The most distinctive residue of this site is a glutamate, an acid on a helix whose next turn presents phenylalanine and isoleucine. A binder here has to cover greasy surface while still giving that charge a polar partner. The target is a YlbF family regulator from Syntrophomonadaceae, possibly one domain of it, and the binder is a 72-residue minibinder.

Target sequence: MTEINPFDKAHELARSIKQCRAFKHYLAAKQAIDQHPDYKDKILKVRARQMEVNRAHILGEELPAELLSELSQELAALNQYPEIAEFFAAETHFINMFHDIQNIINGALDAELKD

Starting binder sequence: MSSEELFEFLSENDGFVVYGSDLDKFLFRVLFYINYMGFDEGDDDSSLFTPEQIEELKELREILREIIRRLQ

Here is the predicted structure of the unmutated complex.
């Protein structure tokens, strides 16, 4: 019986991601935030502002300068907390790596499926 | 500083502020947040988004999907 090889490779890929430095760093940074409810609250508040800005921009709505200035000030203040700054950097790094992995898979298939 | 200049600065220095035409990359980040920061599995302590914010992300996902579809 011929085994379906892509499933074995998918399991290998998942193990590789879980063992990589970017993922381990992201988990450690997230766990550090989880231990500080006040830091978590600060992140939740700035994310509300980020979502407001993103929605307005995507919908083609005019972005008030006050909203952008407030977001810039909030992000600057949060970057003064080393644990929060490290979390943002680790999160972006891991998400970008995960996105690149998905693009490798999708790119290989797009050559055959989108012609 | 103009709104356009401030927005550009934020998008260069904050990976969760959309700028320009890289909507696929931003959609991936929104999907990551929904899939791994949501409350579907009952793990509220690990979430860095409130339930209301997750619902807003799902709305944003649909808007992004429609915009991307129209651009193709």
């Amino acid at each position: 019986m011929t085994e379906i090889n892509p499933f074995d490779k998918a399991h290998e890929l998942a193990r590789s991601i879980k063992q990589c430095r970017a993922f381990k760093h992201y988990l450690a940074a997230k766990q550090a935030i989880d231990q500080h409810p006040d830091y978590k609250d600060k992140i939740l508040k700035v994310r509300a502002r980020q979502m407001e800005v993103n929605r307005a921009h995507i919908l083609g709505e005019e972005l008030p300068a006050e909203l952008l200035s407030e977001l810039s000030q909030e992000l600057a203040a949060l970057n003064q907390y080393p644990e929060i700054a490290e979390f943002f950097a680790a999160e972006t790094h891991f998400i970008n790596m995960f996105h690149d992995i998905q693009n490798i898979i999708n790119g290989a298939l797009d050559a055959e499926l989108k012609d | 500083m103009s709104s356009e200049e401030l927005f550009e600065f934020l998008s260069e220095n904050d990976g969760f502020v959309v700028y320009g035409s890289d909507l696929d990359k931003f959609l991936f980040r929104v999907l990551f947040y929904i899939n791994y920061m949501g409350f579907d599995e009952g793990d509220d302590d690990s979430s860095l988004f409130t339930p209301e914010q997750i619902e807003e992300l799902k709305e944003l996902r649909e808007i992004l999907r429609e915009i991307i579809r129209r651009l193709q």

Everything said below about structure or binding is calculated; none of it is measured.

The glutamate is E91 of the target. In the starting model, Y33 on the binder's second helix hydrogen-bonds to it, while neighboring R29 hydrogen-bonds to target T92. F28 and F32, on the same helix, cover target I95 and F98. The binder's first helix lays L6, F7 and L10 over a greasy patch that includes target L68 and L71. Its third helix sets L60, I63, L64 and I67 against target I58 and L59, and the loop before that helix runs past target K30, K40 and L44. The starting design is the first current lead, and each candidate is compared with the lead of its moment.

The first candidate carries two swaps, S to E at position 46 and Q to Y at position 53; together they are predicted to make binding weaker. S46 lies in the loop before helix 3 and hydrogen-bonds to target K30 through its backbone. Q53, on helix 3, uses its side chain to hydrogen-bond to the backbone of target L44 and also rests on target M51. The variant's placement is too uncertain to read new contacts. Tyrosine's bulk may suit the glutamine's place poorly, but neither swap is tested alone, so the blame cannot be divided. The current lead stays.

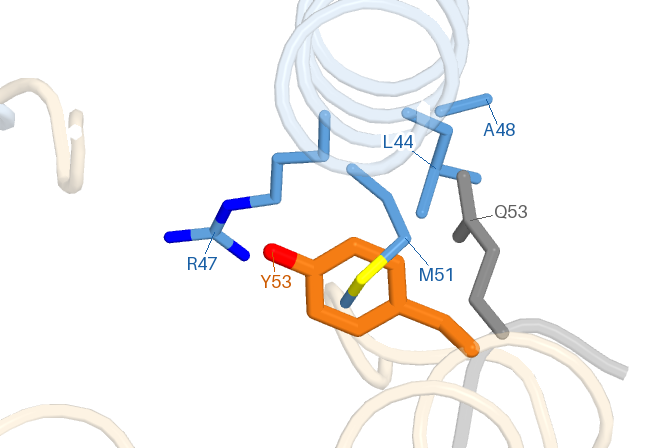
Close-up of Q to Y at position 53, old side chain gray and new one orange, with target residues L44, R47, A48 and M51 in blue. Here and below, any dashes link polar atoms that lie close in one sampled model; the text counts only contacts that most of the models share.

Checked in silico, R to F at position 29 looks like a severe binder downgrade. R29 sits on helix 2, where it hydrogen-bonds to target T92 and lies against target I95. No reliable pose emerges for the phenylalanine, so its own contacts stay unknown. A plausible reason is polarity: a phenylalanine side chain can offer I95 a greasy surface but cannot hydrogen-bond to T92. The swap is dropped.

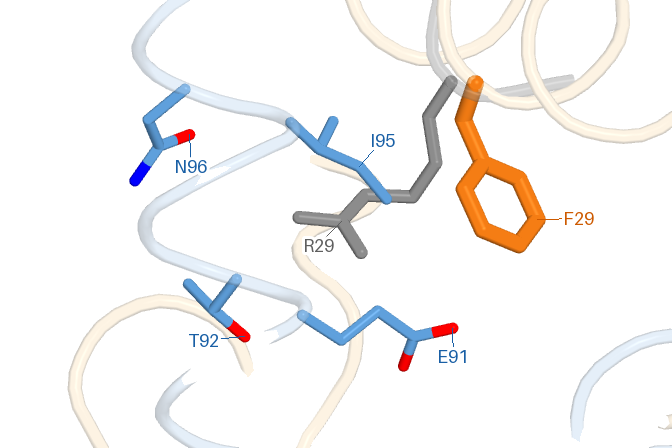
Close-up of R to F at position 29, with target residues E91, T92, I95 and N96.

With L to E at position 48, the binder's predicted grip on the target loosens. L48 is a loop residue just ahead of helix 3, touching target K30, K40 and F87. The model does not settle where the glutamate goes. An acid near two lysines might seem welcome, yet the prediction goes the other way, perhaps because a charged side chain is a poor replacement for leucine against F87. The current lead keeps its leucine.

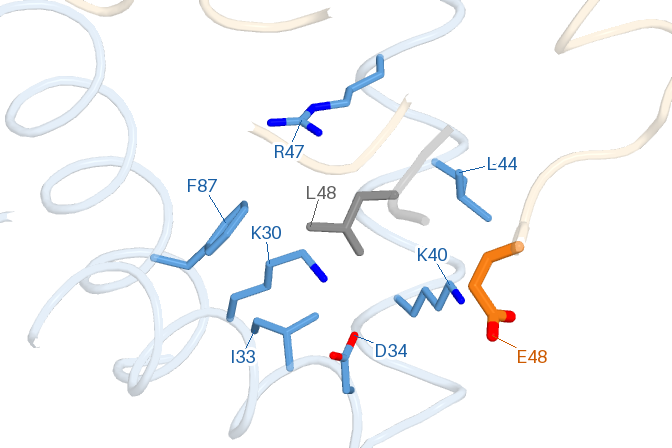
Close-up of L to E at position 48, the variant laid onto the earlier design's pose, with target residues K30, K40, L44 and F87 among those drawn.

Taken on its own, F to L at position 32 appears to disfavor binding, according to the prediction. F32 is on helix 2 and meets a largely aromatic cluster on the target: Y26, F94 and F98, with I95 beside them. The leucine variant has no dependable pose to compare. Leucine is still greasy, so the likely cost is size and aromaticity, since it is smaller and has no ring to set against those of the target. F32 remains in the current lead.

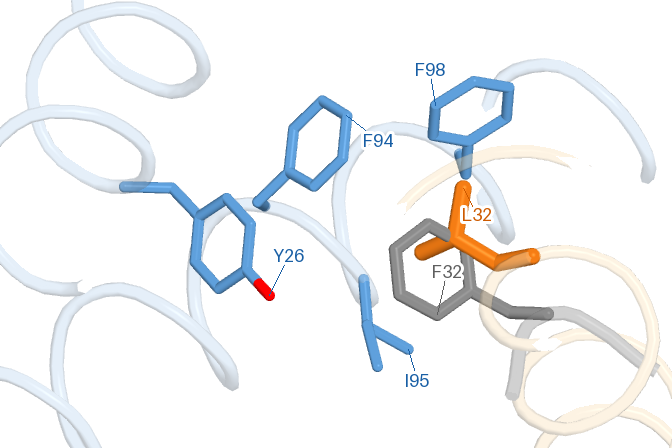
Close-up of F to L at position 32, with target residues Y26, F94, I95 and F98.

For K to R at position 25, the predicted binding verdict is favorable. This residue is on helix 2, and both the old lysine and the new arginine rest against target H99. The positive charge is kept too, so the listed contacts do not explain the gain. Arginine's larger, flatter charged group may simply suit this edge of the site better, but that is a guess. The swap is carried forward, and R25 is part of the new current lead.

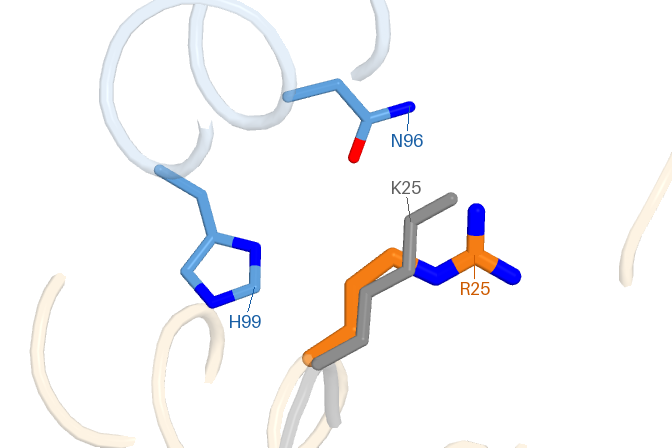
Close-up of K to R at position 25, with target residues N96 and H99.

With Y to F at position 33, the binder likely ranks far below the current lead in predicted binding. Y33, on helix 2, hydrogen-bonds to target E91 and also lies against E91 and I95. The variant's pose is not trustworthy enough to list what replaces these contacts. The swap removes only a hydroxyl group and leaves the aromatic ring, so the probable loss is the hydrogen bond to E91, an acid left with one polar partner fewer. The tyrosine stays.

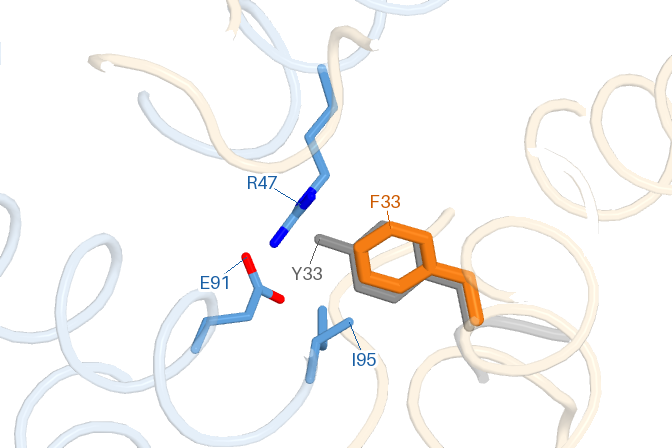
Close-up of Y to F at position 33, with target residues R47, E91 and I95.

Next, R to T at position 29 is predicted to make binding much weaker. In the current lead, R29 on helix 2 forms a salt bridge with target E91 as well as its hydrogen bond to T92 and its packing on I95. No clear position is found for the threonine. Threonine is polar, so polarity alone seems not to be enough here; it is short and uncharged, and cannot replace the salt bridge. The arginine is retained.

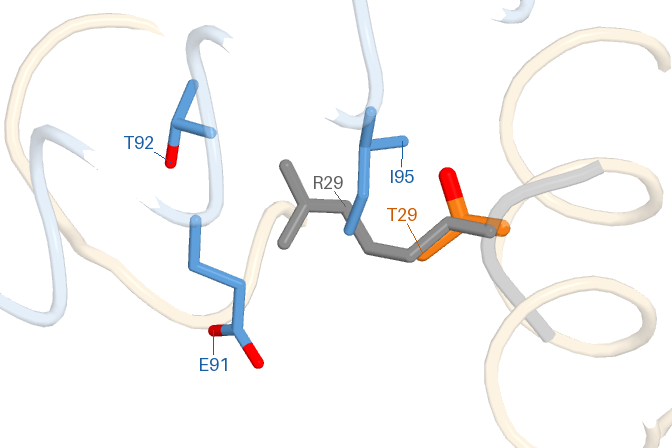
Close-up of R to T at position 29, with target residues E91, T92 and I95.

Checked in silico as a pair, V to I at position 17 and Y to S at position 19 look like a binder upgrade. Both positions are in the loop between helices 1 and 2. V17 only grazes the target, whereas I17 settles against target Q50 and V53, as its extra carbon might allow. Position 19 has no lasting target contact before or after. Elsewhere, L6 gains target S69, L10 gains L68 and R25 gains N96, while D14 loses a backbone hydrogen bond to T92 and F26 loses I58. The new contact makes I17 the easier swap to rationalize, but the two are never separated. Both are carried forward into the new current lead.

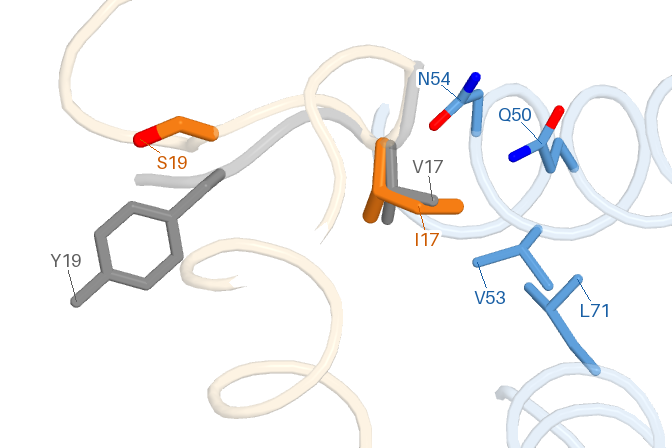
Close-up of V to I at position 17 and Y to S at position 19, with target residues Q50, V53, N54 and L71.

The next candidate pairs F to L at position 7 with N to E at position 13, and its predicted grip on the target loosens. Both are on helix 1. F7 reaches target V53, H57, L63 and L68; L7 keeps only H57 and L68, as expected of a smaller side chain. Position 13 touches nothing on the target in either form. D14 gains a salt bridge with target R47 but gives up L75, and L48 loses K40. The lost packing at position 7 is a likely contributor, though the effect of N13E is not isolated. Neither swap is kept.

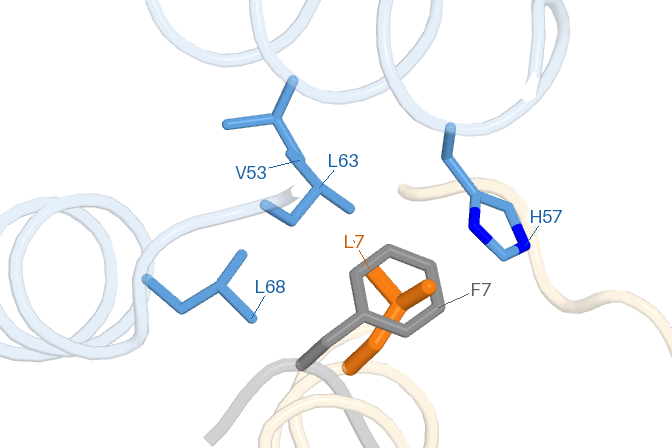
Close-up of F to L at position 7, with target residues V53, H57, L63 and L68.

R to F at position 29 returns, now on the improved background; taken on its own, it again appears to disfavor binding strongly in the prediction. The arginine still bridges to target E91, hydrogen-bonds to T92 and packs on I95, and the phenylalanine again lacks a convincing pose. The same inference holds as for threonine: a neutral side chain cannot pair with the charge on E91. The changes made elsewhere do not rescue the swap, and R29 stays.

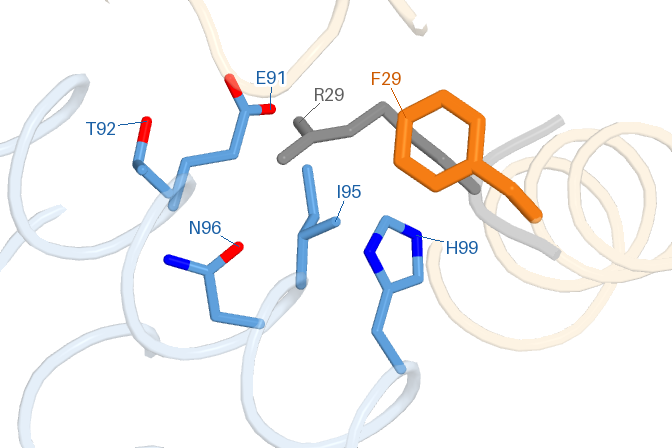
Close-up of R to F at position 29 on the newer background, with target residues E91, T92, I95, N96 and H99.

For I to R at position 63, the predicted binding verdict is strongly unfavorable. I63 is on helix 3, against target I58 and L59. The arginine makes no lasting contact with the target, and V18, in the loop between helices 1 and 2, also lets go of I58. A likely reason is that a charged side chain is poorly suited to a greasy patch that offers it no opposite charge. The isoleucine remains.

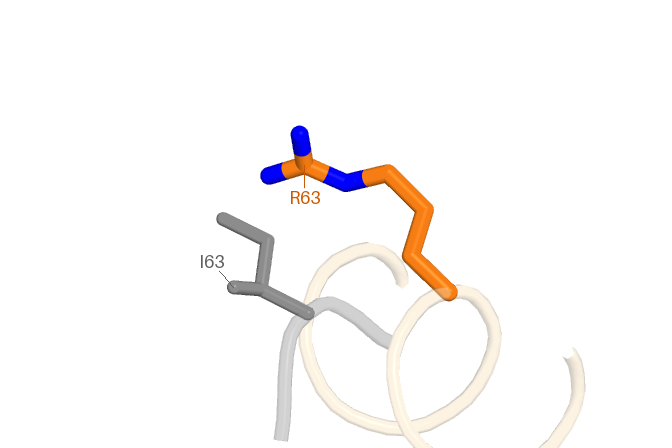
Close-up of I to R at position 63, the old binder laid onto the new pose, with no target residue close enough to be drawn.

With M to Y at position 37, the binder likely ranks above the current lead in predicted binding. M37 lies toward the end of helix 2 and packs on target K30. Y37 keeps that contact and adds hydrogen bonds to target Y26 and E91, while I63 loses its touch on I58. The hydroxyl group, which methionine lacks, probably accounts for much of the gain by giving E91 another polar partner. The swap is carried forward, and Y37 joins the current lead.

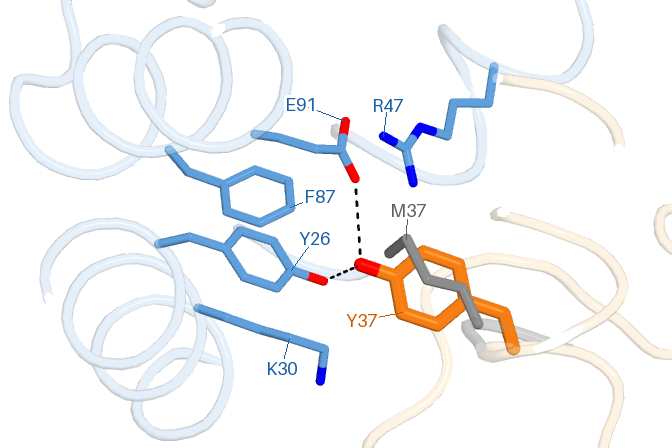
Close-up of M to Y at position 37, with target residues Y26, K30, R47, F87 and E91.

F to R at position 28 is predicted to make binding much weaker. F28 is on helix 2 and covers target I95, F98, H99 and Q102. How the arginine would sit is left unresolved. The probable cost is the exchange of a greasy aromatic ring for a charged chain beside I95 and F98. The phenylalanine is kept.

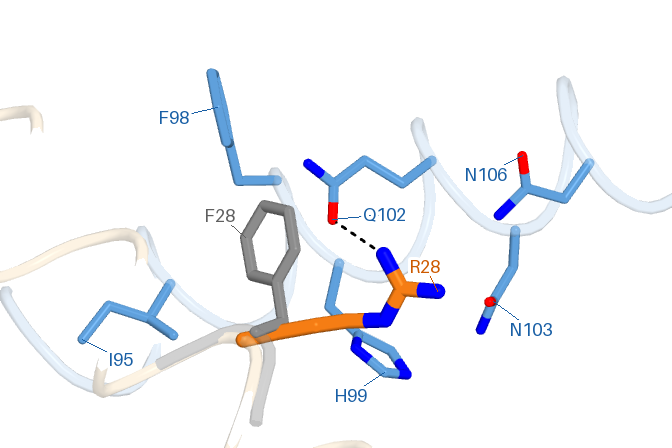
Close-up of F to R at position 28, with target residues I95, F98, H99 and Q102 among those drawn.

Checked in silico, I to K at position 63 looks like a severe binder downgrade. In the current lead, this helix 3 isoleucine packs on target L59; the lysine finds no stable partner on the target. L23 gains I58 and D14 gains a salt bridge with R47, but V18 loses N54, R25 loses N96 and Q53 loses M51. As with arginine here, a positive charge appears to be a poor substitute for a greasy side chain. I63 stays.

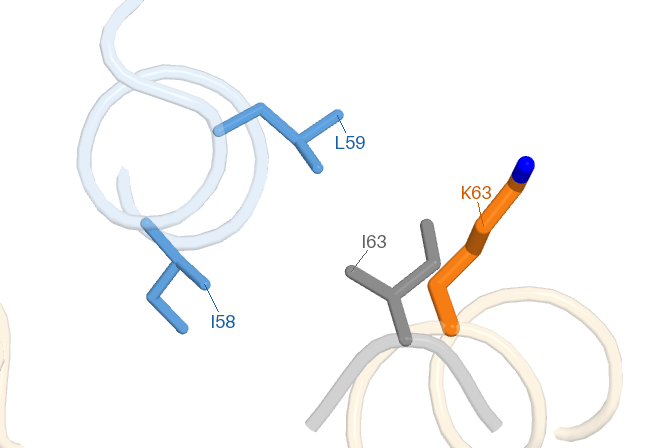
Close-up of I to K at position 63, with target residues I58 and L59.

With S to L at position 3, the binder's predicted grip loosens. S3 is near the start of helix 1, where its side chain hydrogen-bonds to the backbone of target L63 and A65 and it packs on A65. L3 merely brushes L68. L6 also loses S69, though Y37 gains packing on E91. The leucine side chain cannot form hydrogen bonds, which probably outweighs its extra greasy surface. The serine is retained.

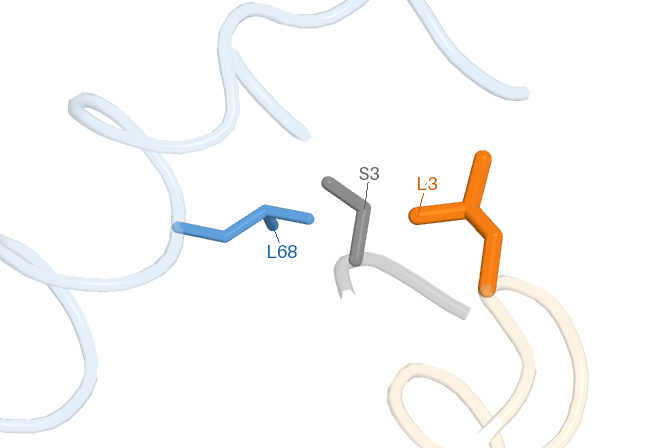
Close-up of S to L at position 3, the old binder laid onto the new pose, with target residue L68.

Taken on its own, F to H at position 9 appears to be binding-neutral in the prediction. F9 is on helix 1 and makes only glancing contact with target S72; H9 makes no steady contact at all. With so little at stake at the interface, a negligible change is unsurprising. The swap is not carried forward.

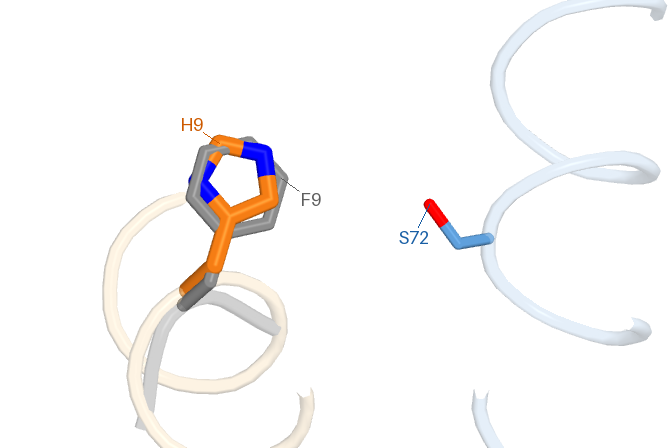
Close-up of F to H at position 9, with target residue S72.

Another candidate combines R to Y at position 25 with F to Y at position 49, and its predicted binding verdict is strongly unfavorable. R25, on helix 2, hydrogen-bonds to target N96, packs on N96 and H99, and forms a salt bridge with D100. Y25 keeps all but the salt bridge, which an uncharged side chain cannot make. In the loop before helix 3, position 49 packs on target R47 and M51 in both forms. F16 also loses M51, and Y33 loses a hydrogen bond to R47. The missing charge pair may matter, but the size of the drop is not fully explained, and the two swaps are not tested apart. The current lead is unchanged.

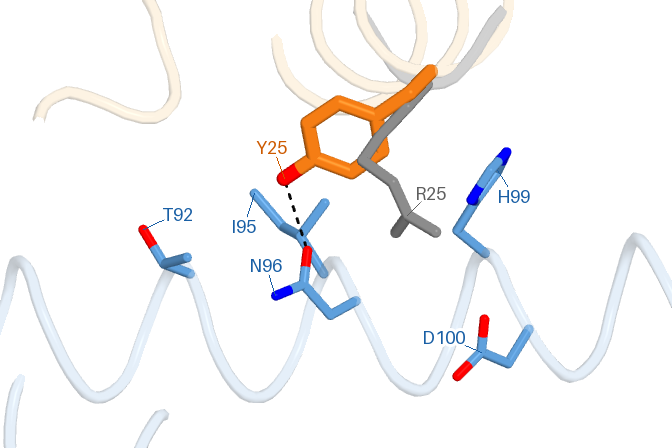
Close-up of R to Y at position 25, with target residues T92, I95, N96, H99 and D100.

The best design overall is therefore the one carrying I17, S19, R25 and Y37, and it is predicted to bind far better than the starting design.

Final binder sequence: MSSEELFEFLSENDGFIVSGSDLDRFLFRVLFYINYYGFDEGDDDSSLFTPEQIEELKELREILREIIRRLQ

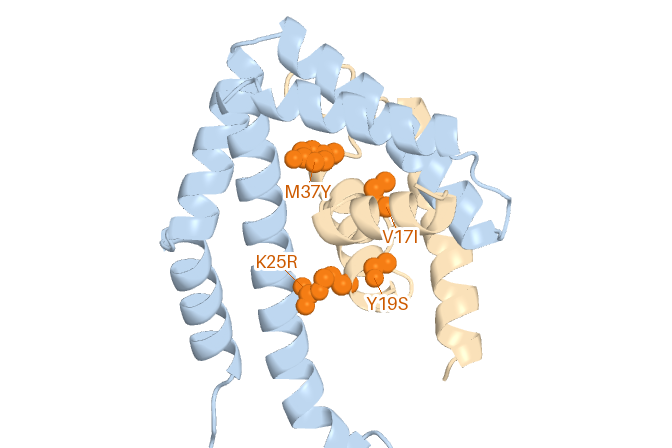
The whole final complex, target pale blue and binder pale orange, with the side chains that differ from the start shown as orange spheres.

What this target wants, as far as the predictions go, is a second helix that mixes aromatic cover with polar partners for E91. Position 29 favors arginine: neither phenylalanine, on two backgrounds, nor threonine replaces it. Position 33 favors tyrosine with its hydroxyl intact, and position 37 favors tyrosine over methionine. Between them, aromatic side chains are favored at positions 28 and 32, against I95 and F98; the arginine tried at the first and the leucine tried at the second both lose ground. Position 25 favors arginine over lysine, and its contacts with N96 and D100 in the final model suit that choice. Tyrosine there is doubtful, having been tried only alongside a second swap.

Away from that helix, the predictions favor a greasy side chain at position 63, against L59, and advise against a positive charge there. They also favor leucine over glutamate at position 48, despite the nearby lysines, and a small polar serine at position 3, where it meets the backbone of L63 and A65. Phenylalanine at position 7 and glutamine at position 53 look worth keeping, and isoleucine at position 17 looks helpful, but each of these was judged only in company with another swap. Position 9 seems free to vary, at least to histidine.

The broader lesson is to match each side chain to its immediate surroundings: greasy bulk over the greasy patches, and hydrogen bonds or opposite charge where the target is polar. The changes to avoid are those that leave E91 without its partners or put a charge where the target offers only greasy surface.